User: The target is low specificity L-threonine aldolase from Caulobacteraceae.

Target sequence: MLGLLESGDWLTGAAHANLMAQRLADGIEGRTPFVLAHPVESNTVFVRMPDEAHQALNTAGWACYQFDDGSVRFVCSWATDEASVDELIAVVASLD

Starting minibinder: GLPVSERKLRRLIRKIAEAGLEYKAAIEEKGASEAEVERARRIFLVLYSYNKARIERLIASSNLPEAAKELARETIAEVERRYLQ

Predicted complex (target, then binder):
């Protein structure tokens, strides 16, 4: 069935994911000691952070992947809500 | 005054201890929901893990007094005993 695709629900979910990525990026730049490794594109945010910060986030249950260049990728989806993004921003802001 | 590395170590010891105390306060809050306790635990785990790793790196890379290193190890062990089983 193509009803969801024809109704645009799939496009609405992608737009939401992109908005959540922009919200996360704005918070990282505005409220934390860390910087973006790349401009925000689509639903992902790359943050430069020490290995210890990445490891601490993963240990505590925040799924984020660190690339060989040290950048950490955060992926937003249609299911990502504002409260989850704000919680992550607050947690990262507590790292100095 | 204290050398820079010793001041940094003492600041990190304070941060990991404070993380433990904040977590303790959150789990002892009467009426705290399971979600609130879980959120507090995740925050504690981030702060504990980050500051423990920084303490260990500082001890490995700096010439610190043995008493200061022992205080750090004792503080980490106490936090682990109380909150990490």
């Amino acid at each position: 069935m193509l009803g969801l695709l024809e109704s645009g629900d799939w496009l609405t979910g992608a737009a939401h994911a992109n908005l959540m990525a922009q919200r996360l990026a704005d918070g990282i730049e505005g409220r934390t000691p860390f910087v973006l490794a790349h401009p925000v594109e689509s639903n992902t945010v790359f943050v430069r952070m020490p290995d210890e910060a990445h490891q601490a986030l993963n240990t505590a249950g925040w799924a984020c992947y660190q690339f060989d260049d040290g950048s950490v990728r955060f992926v937003c989806s249609w299911a990502t809500d504002e409260a989850s993004v704000d919680e992550l921003i607050a947690v990262v802001a507590s790292l100095d | 005054g204290l050398p820079v590395s010793e001041r940094k170590l003492r600041r990190l010891i304070r941060k990991i201890a404070e993380a433990g105390l904040e977590y303790k306060a959150a789990i002892e809050e009467k009426g705290a929901s399971e979600a609130e306790v879980e959120r507090a635990r995740r925050i504690f785990l981030v702060l504990y893990s980050y500051n423990k790793a920084r303490i260990e790196r500082l001890i490995a890379s700096s010439n610190l007094p043995e008493a200061a290193k022992e205080l750090a190890r004792e503080t980490i062990a106490e936090v682990e005993r109380r909150y990490l089983q």

Model: All structures and binding outcomes here are computed predictions, not measurements.

User: The first step changes binder arginine 39 to tryptophan, arginine 42 to isoleucine, leucine 47 to aspartate and arginine 57 to isoleucine. On the target, Arg39 touches Glu87; Arg42 meets Ala60, Trp62 and Glu87; Leu47 touches Ser94; and Arg57 pairs with Glu52. Is binding better or worse?

Model: Far worse, the prediction says, and no reliable pose emerges. Losing arginines beside target glutamates may contribute, but the mutations can't be judged separately.

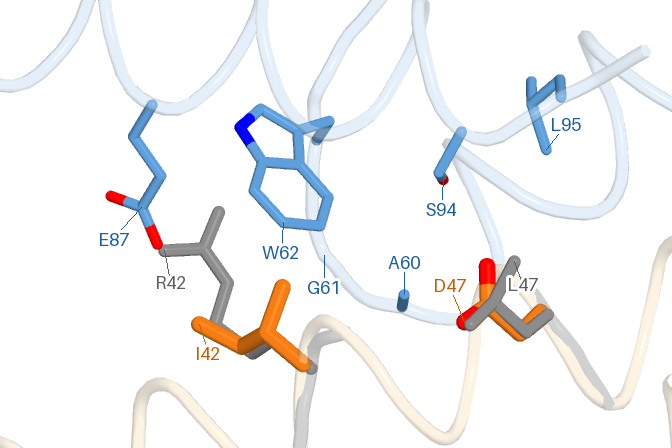
Arginine 42 to isoleucine and leucine 47 to aspartate, overlaid on the parent pose near Trp62, Glu87 and Ser94, with old side chains gray, new ones orange and target residues blue. Dashes in these pictures mark polar contacts in a single prediction; a bond that most other predictions lack is treated as absent in the text.

User: Binder arginine 54 to serine removes a salt bridge to target Asp96. Should I worry?

Model: Yes, binding is predicted to worsen, and the binder's placement becomes uncertain. Serine probably lacks the reach and charge to hold an acidic partner.

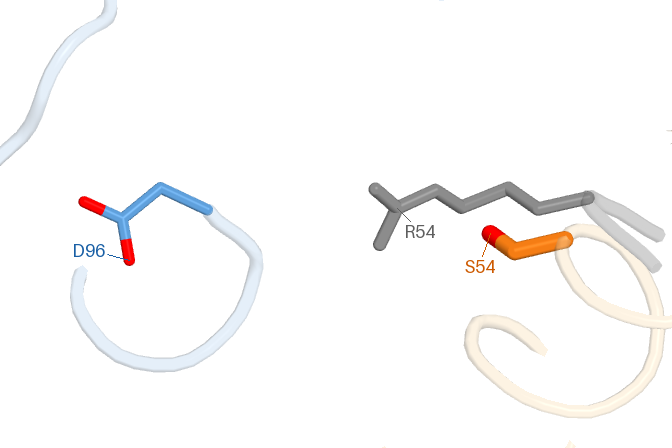
Arginine 54 to serine, near target Asp96.

User: Binder Leu45 touches target Ala60, and binder Ala53 touches target Glu52. Do leucine 45 to isoleucine and alanine 53 to proline cost anything?

Model: No, predicted binding holds. Ile45 meets target Thr59 and Ala60, Pro53 only grazes Glu52, and binder Arg54 gains a hydrogen bond to Asp96's backbone. Small gains and losses may cancel, and the parent sequence stays.

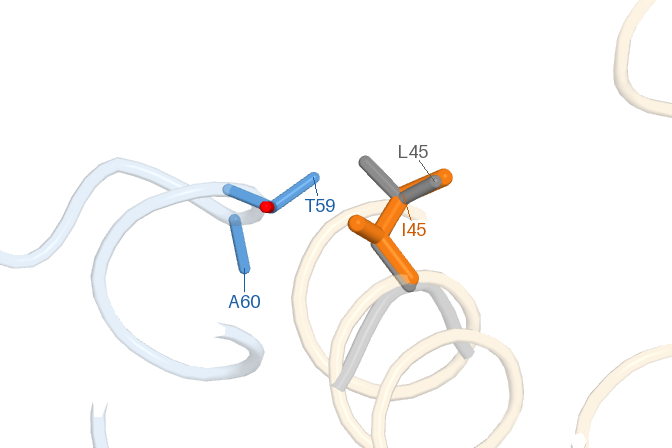
Leucine 45 to isoleucine, near target Thr59 and Ala60.

User: Would I regret ordering binder arginine 11 to alanine, leucine 45 to alanine, leucine 47 to tyrosine and arginine 54 to tyrosine? Arg11 brushes target Asp96, Arg54 pairs with it, and the leucines touch Ala60 and Ser94.

Model: Probably; modelled binding gets much worse, with no dependable pose. Losing Arg54 already hurts alone, though the other mutations may add to it.

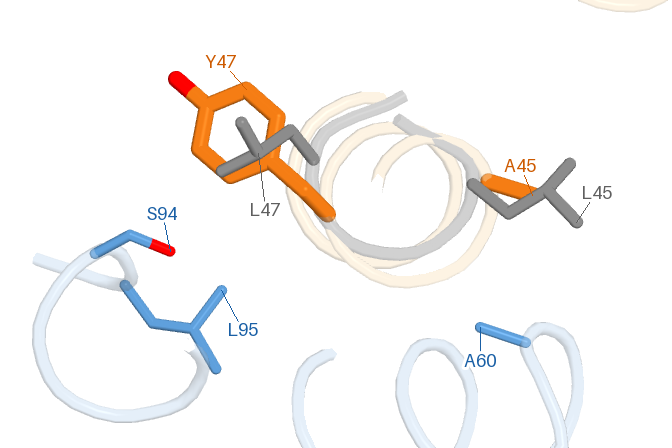
Leucine 47 to tyrosine and leucine 45 to alanine, overlaid on the parent pose near target Ala60 and Ser94.

User: Binder Ser49 rests against target Ala56, and Tyr50 against target Glu52, Ala53 and Leu95. How does serine 49 to alanine with tyrosine 50 to leucine compare with the parent sequence?

Model: Predicted binding drops sharply, leaving no trustworthy contacts to inspect. Leucine may fail to cover the ring's patch, but this step doesn't isolate it.

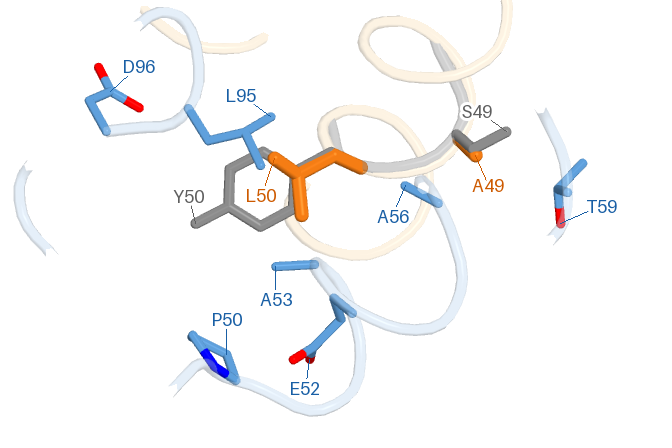
Tyrosine 50 to leucine and serine 49 to alanine, overlaid on the parent pose near target Ala53, Ala56 and Leu95.

User: Might binder leucine 47 to asparagine, where leucine touches target Ser94, wreck binding?

Model: No, it seems to leave predicted binding alone. Asn47 hydrogen-bonds to Ser94, perhaps making up for lost packing. The mutation isn't kept.

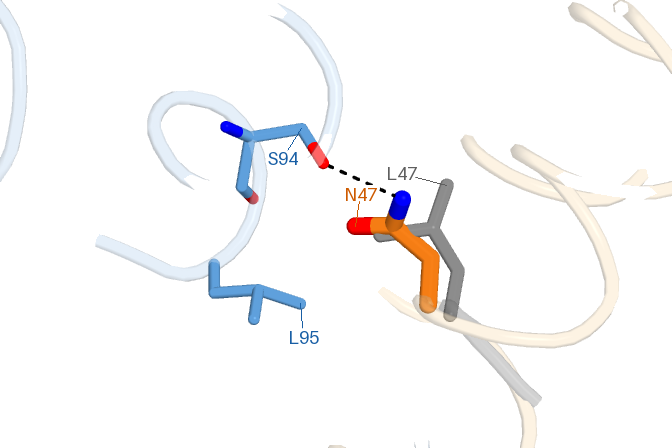
Leucine 47 to asparagine, near target Ser94 and Leu95.

User: Is there a cost to binder lysine 15 to asparagine, leucine 47 to methionine, serine 49 to alanine and threonine 75 to valine? The first three contact target Asp96, Ser94 and Ala56 respectively; Thr75 has no steady partner.

Model: Yes, binding is expected to weaken. The pose is unresolved, so contacts can't tell us which mutation is responsible.

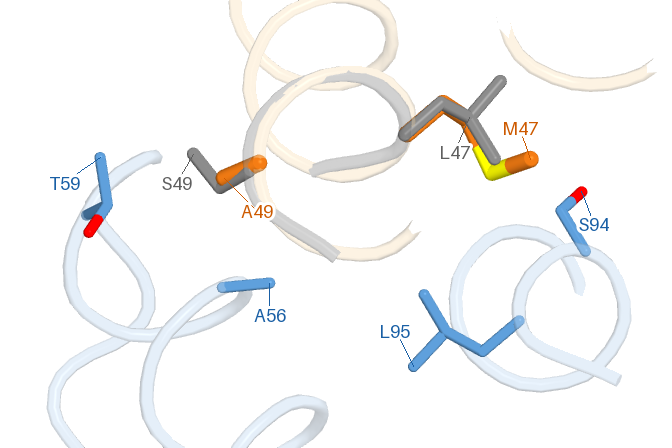
Leucine 47 to methionine and serine 49 to alanine, near target Ala56 and Ser94.

User: Would I regret binder arginine 39 to tyrosine, arginine 42 to aspartate, leucine 47 to methionine and arginine 57 to histidine? Their target partners again include Glu87, Ala60, Ser94 and Glu52.

Model: Probably; computed binding falls steeply, without a credible pose. Two salt-bridging arginines go, and Asp42 could repel target Glu87.

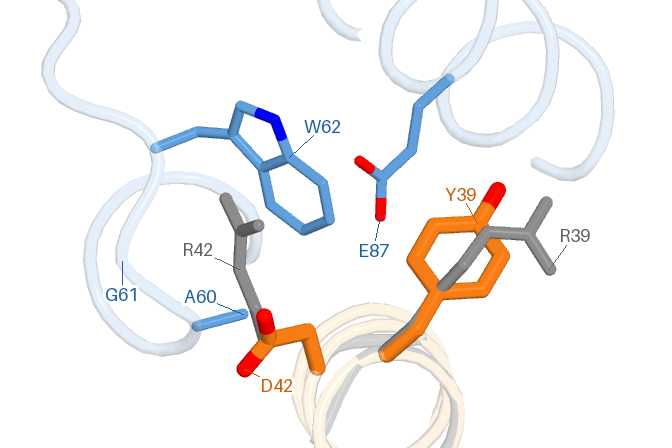
Arginine 42 to aspartate and arginine 39 to tyrosine, overlaid on the parent pose near target Trp62 and Glu87.

User: Binder Lys15 forms a salt bridge with target Asp96. Is lysine 15 to asparagine alone better or worse?

Model: Far better; predicted binding improves, and this becomes the parent sequence. Asn15 settles against target Ser94 and the pose shifts. Binder Arg11, Arg42 and Ile43 gain packing against target Asp96, Ala60 and Trp62 respectively, while binder Arg39, Arg42 and Leu45 lose theirs against Glu87, Trp62 and Ala60. The shorter side chain may allow a better seating, a benefit apparently masked by its earlier companions.

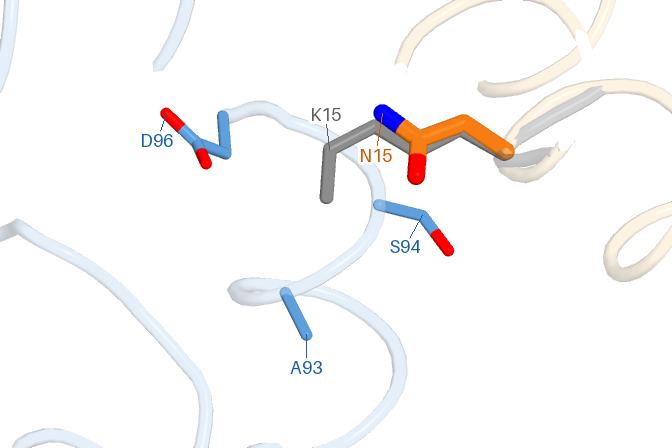
Lysine 15 to asparagine, with the old binder overlaid on the new pose, near target Ser94 and Asp96.

User: Should I worry about binder glutamate 38 to lysine, valine 46 to alanine, leucine 47 to methionine and tyrosine 50 to leucine? Glu38 has no steady partner. Val46 touches target Ala56, Thr59 and Ala60, while Leu47 and Tyr50 both reach Leu95.

Model: Yes, binding is predicted to worsen greatly, and no clear pose forms. Smaller side chains at 46 and 50 plausibly hollow out the interface.

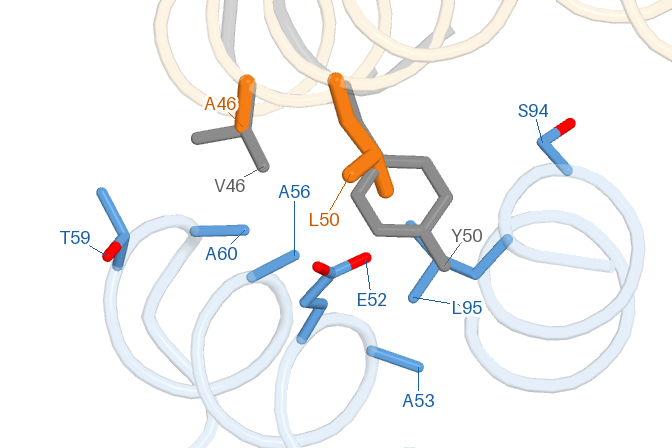
Tyrosine 50 to leucine and valine 46 to alanine, overlaid on the parent pose near target Ala56, Ala60 and Leu95.

User: Do binder alanine 17 to glutamate and tyrosine 50 to tryptophan cost anything? Ala17 makes no lasting contact; Tyr50 covers target Glu52, Ala53, Ala56 and Leu95, hydrogen-bonding to Leu95's backbone.

Model: No, modelled binding gains, and both join the parent sequence. Trp50 keeps those contacts and adds a hydrogen bond to target Asp96's backbone. Binder Arg42 picks up target Thr59, while Arg57 loses its bridge to Glu52. Glu17 has no steady partner, so tryptophan seems the likelier cause, though it isn't isolated.

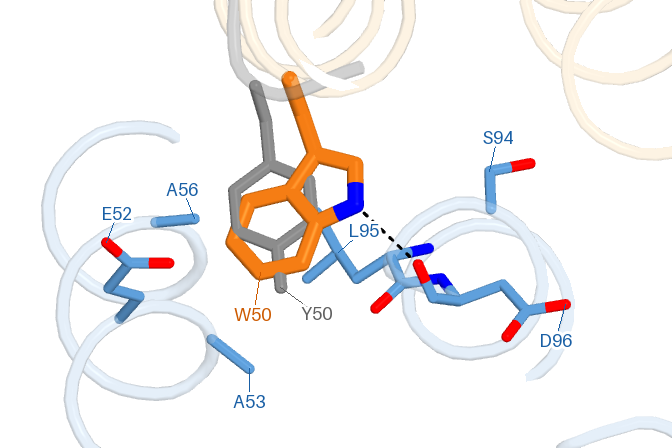
Tyrosine 50 to tryptophan, near target Ala56, Leu95 and Asp96.

User: Would I regret binder arginine 11 to glycine, arginine 42 to tyrosine, leucine 47 to methionine and arginine 54 to tyrosine? On the target, Arg11 pairs with Asp96, Arg42 holds Thr59 and Ala60, Leu47 touches Ser94 and Leu95, and Arg54 now pairs with Glu52.

Model: Probably; expected binding gets far worse, and the binder can't be placed reliably. Stripping positive charge from this acidic site is a likely reason.

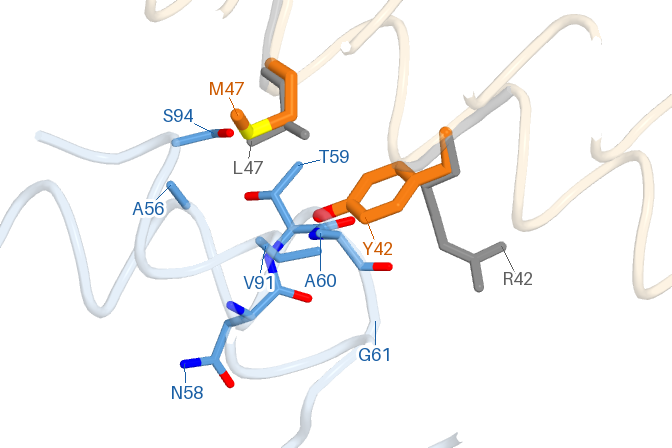
Arginine 42 to tyrosine and leucine 47 to methionine, overlaid on the parent pose near target Ala60 and Ser94.

User: Consider binder arginine 42 to leucine, isoleucine 43 to leucine, leucine 47 to tryptophan and tryptophan 50 to phenylalanine. Their respective target partners include Ala60, Trp62, Ser94 and Leu95. Better or worse?

Model: Much worse in the prediction, with no convincing pose. The side chains of Leu42 and Phe50 can't hydrogen-bond to the target backbone, and Trp47 may be too bulky.

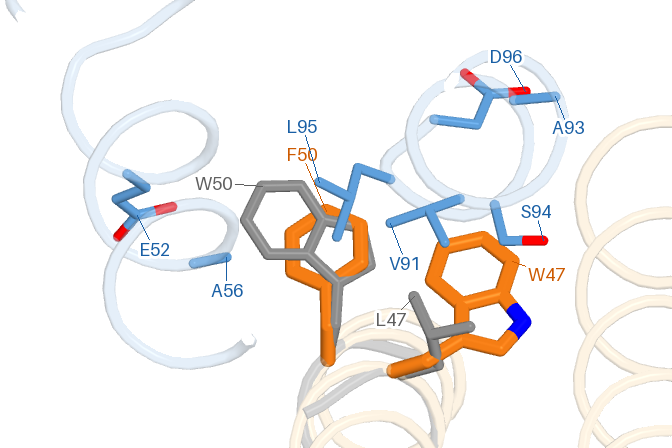
Tryptophan 50 to phenylalanine and leucine 47 to tryptophan, overlaid on the parent pose near target Ser94 and Leu95.

User: Should binder glutamate 29 to alanine and glutamate 70 to lysine worry me? Neither glutamate steadily touches the target.

Model: Yes, binding is predicted to worsen. The replacements make no steady contact either, so the interface doesn't explain it.

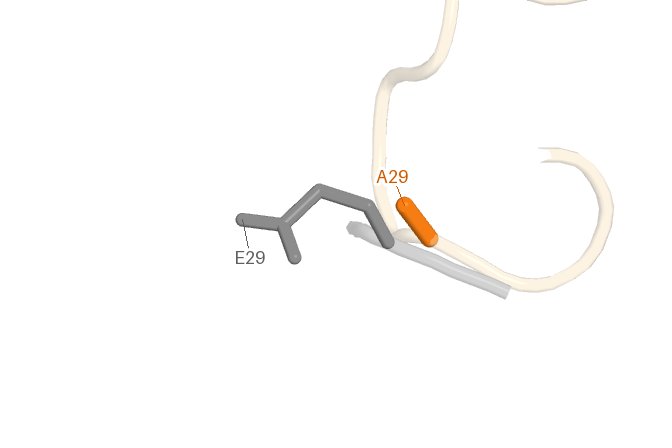
Glutamate 29 to alanine, with no target residue close enough to draw.

User: Is there a cost to binder tryptophan 50 to tyrosine, arginine 54 to lysine, isoleucine 59 to valine and valine 79 to threonine? Trp50 bonds to the target backbone at Leu95 and Asp96, Arg54 pairs with Glu52, and the others lack steady contacts.

Model: No, predicted binding improves, and all four are kept. Tyr50 retains the packing and the Leu95 bond but not the Asp96 bond. Binder Lys54 and Arg57 both bridge to target Glu52, while Arg42 leaves Thr59. The restored Arg57 bridge may help, but no single mutation can take credit.

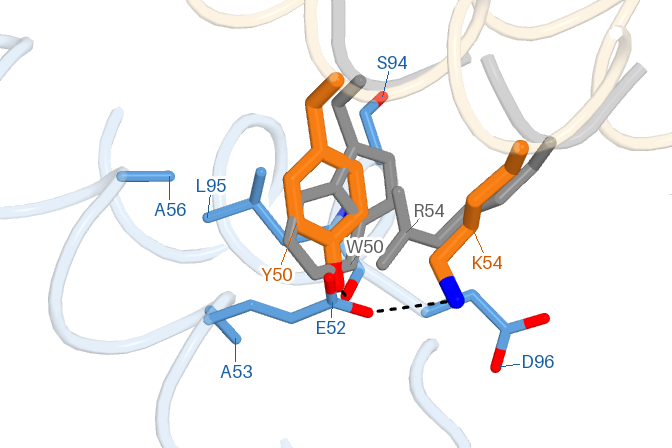
Tryptophan 50 to tyrosine and arginine 54 to lysine, near target Glu52, Leu95 and Asp96.

User: Would I regret binder tyrosine 50 to leucine alone? Its ring covers target Glu52, Ala53, Ala56 and Leu95.

Model: Probably; computed binding gets far worse, with no settled pose. Leucine lacks both the broad ring and the hydrogen-bond donor that tyrosine and tryptophan share, which likely explains the loss.

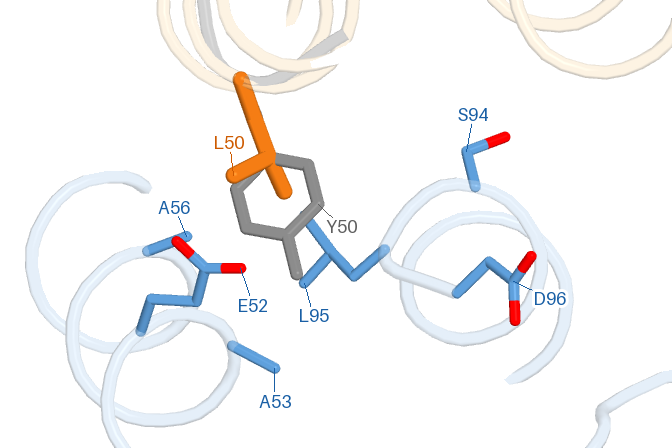
Tyrosine 50 to leucine, overlaid on the parent pose near target Ala53, Ala56 and Leu95.

User: Which design is best overall?

Model: The current parent sequence, predicted to bind far better than the start, through a confidently modelled interface. It carries lysine 15 to asparagine, alanine 17 to glutamate, arginine 54 to lysine, isoleucine 59 to valine and valine 79 to threonine.

Final sequence: GLPVSERKLRRLIRNIEEAGLEYKAAIEEKGASEAEVERARRIFLVLYSYNKAKIERLVASSNLPEAAKELARETIAETERRYLQ

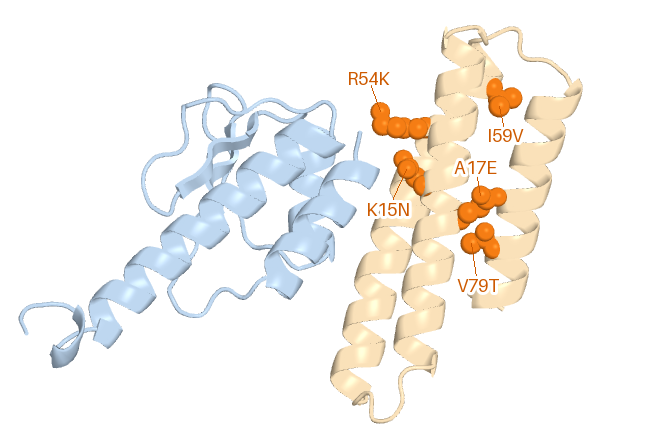
The final complex, target pale blue and binder pale orange, with side chains that differ from the start as orange spheres.

User: What does this target want from a binder?

Model: The predictions favor a hydrogen-bonding aromatic, tyrosine or tryptophan, at binder position 50, reaching target Leu95's backbone. Beside it, the binder's hydrophobic Ile43, Val46 and Leu47 cover target Trp62, Ala56, Ala60 and Leu95, though position 47 tolerates asparagine in the starting design. Asparagine is favored over lysine at binder position 15, against target Ser94, whose backbone also bonds to binder Asn51.

Around this core they favor positive side chains: binder Arg11 for target Asp96, Arg39 for Glu87, Arg42 for Ala60's backbone, and Lys54 and Arg57 for Glu52. They argue against leucine at 50, serine at 54 and, on evidence from combined mutations only, removing several interface arginines or shrinking Val46.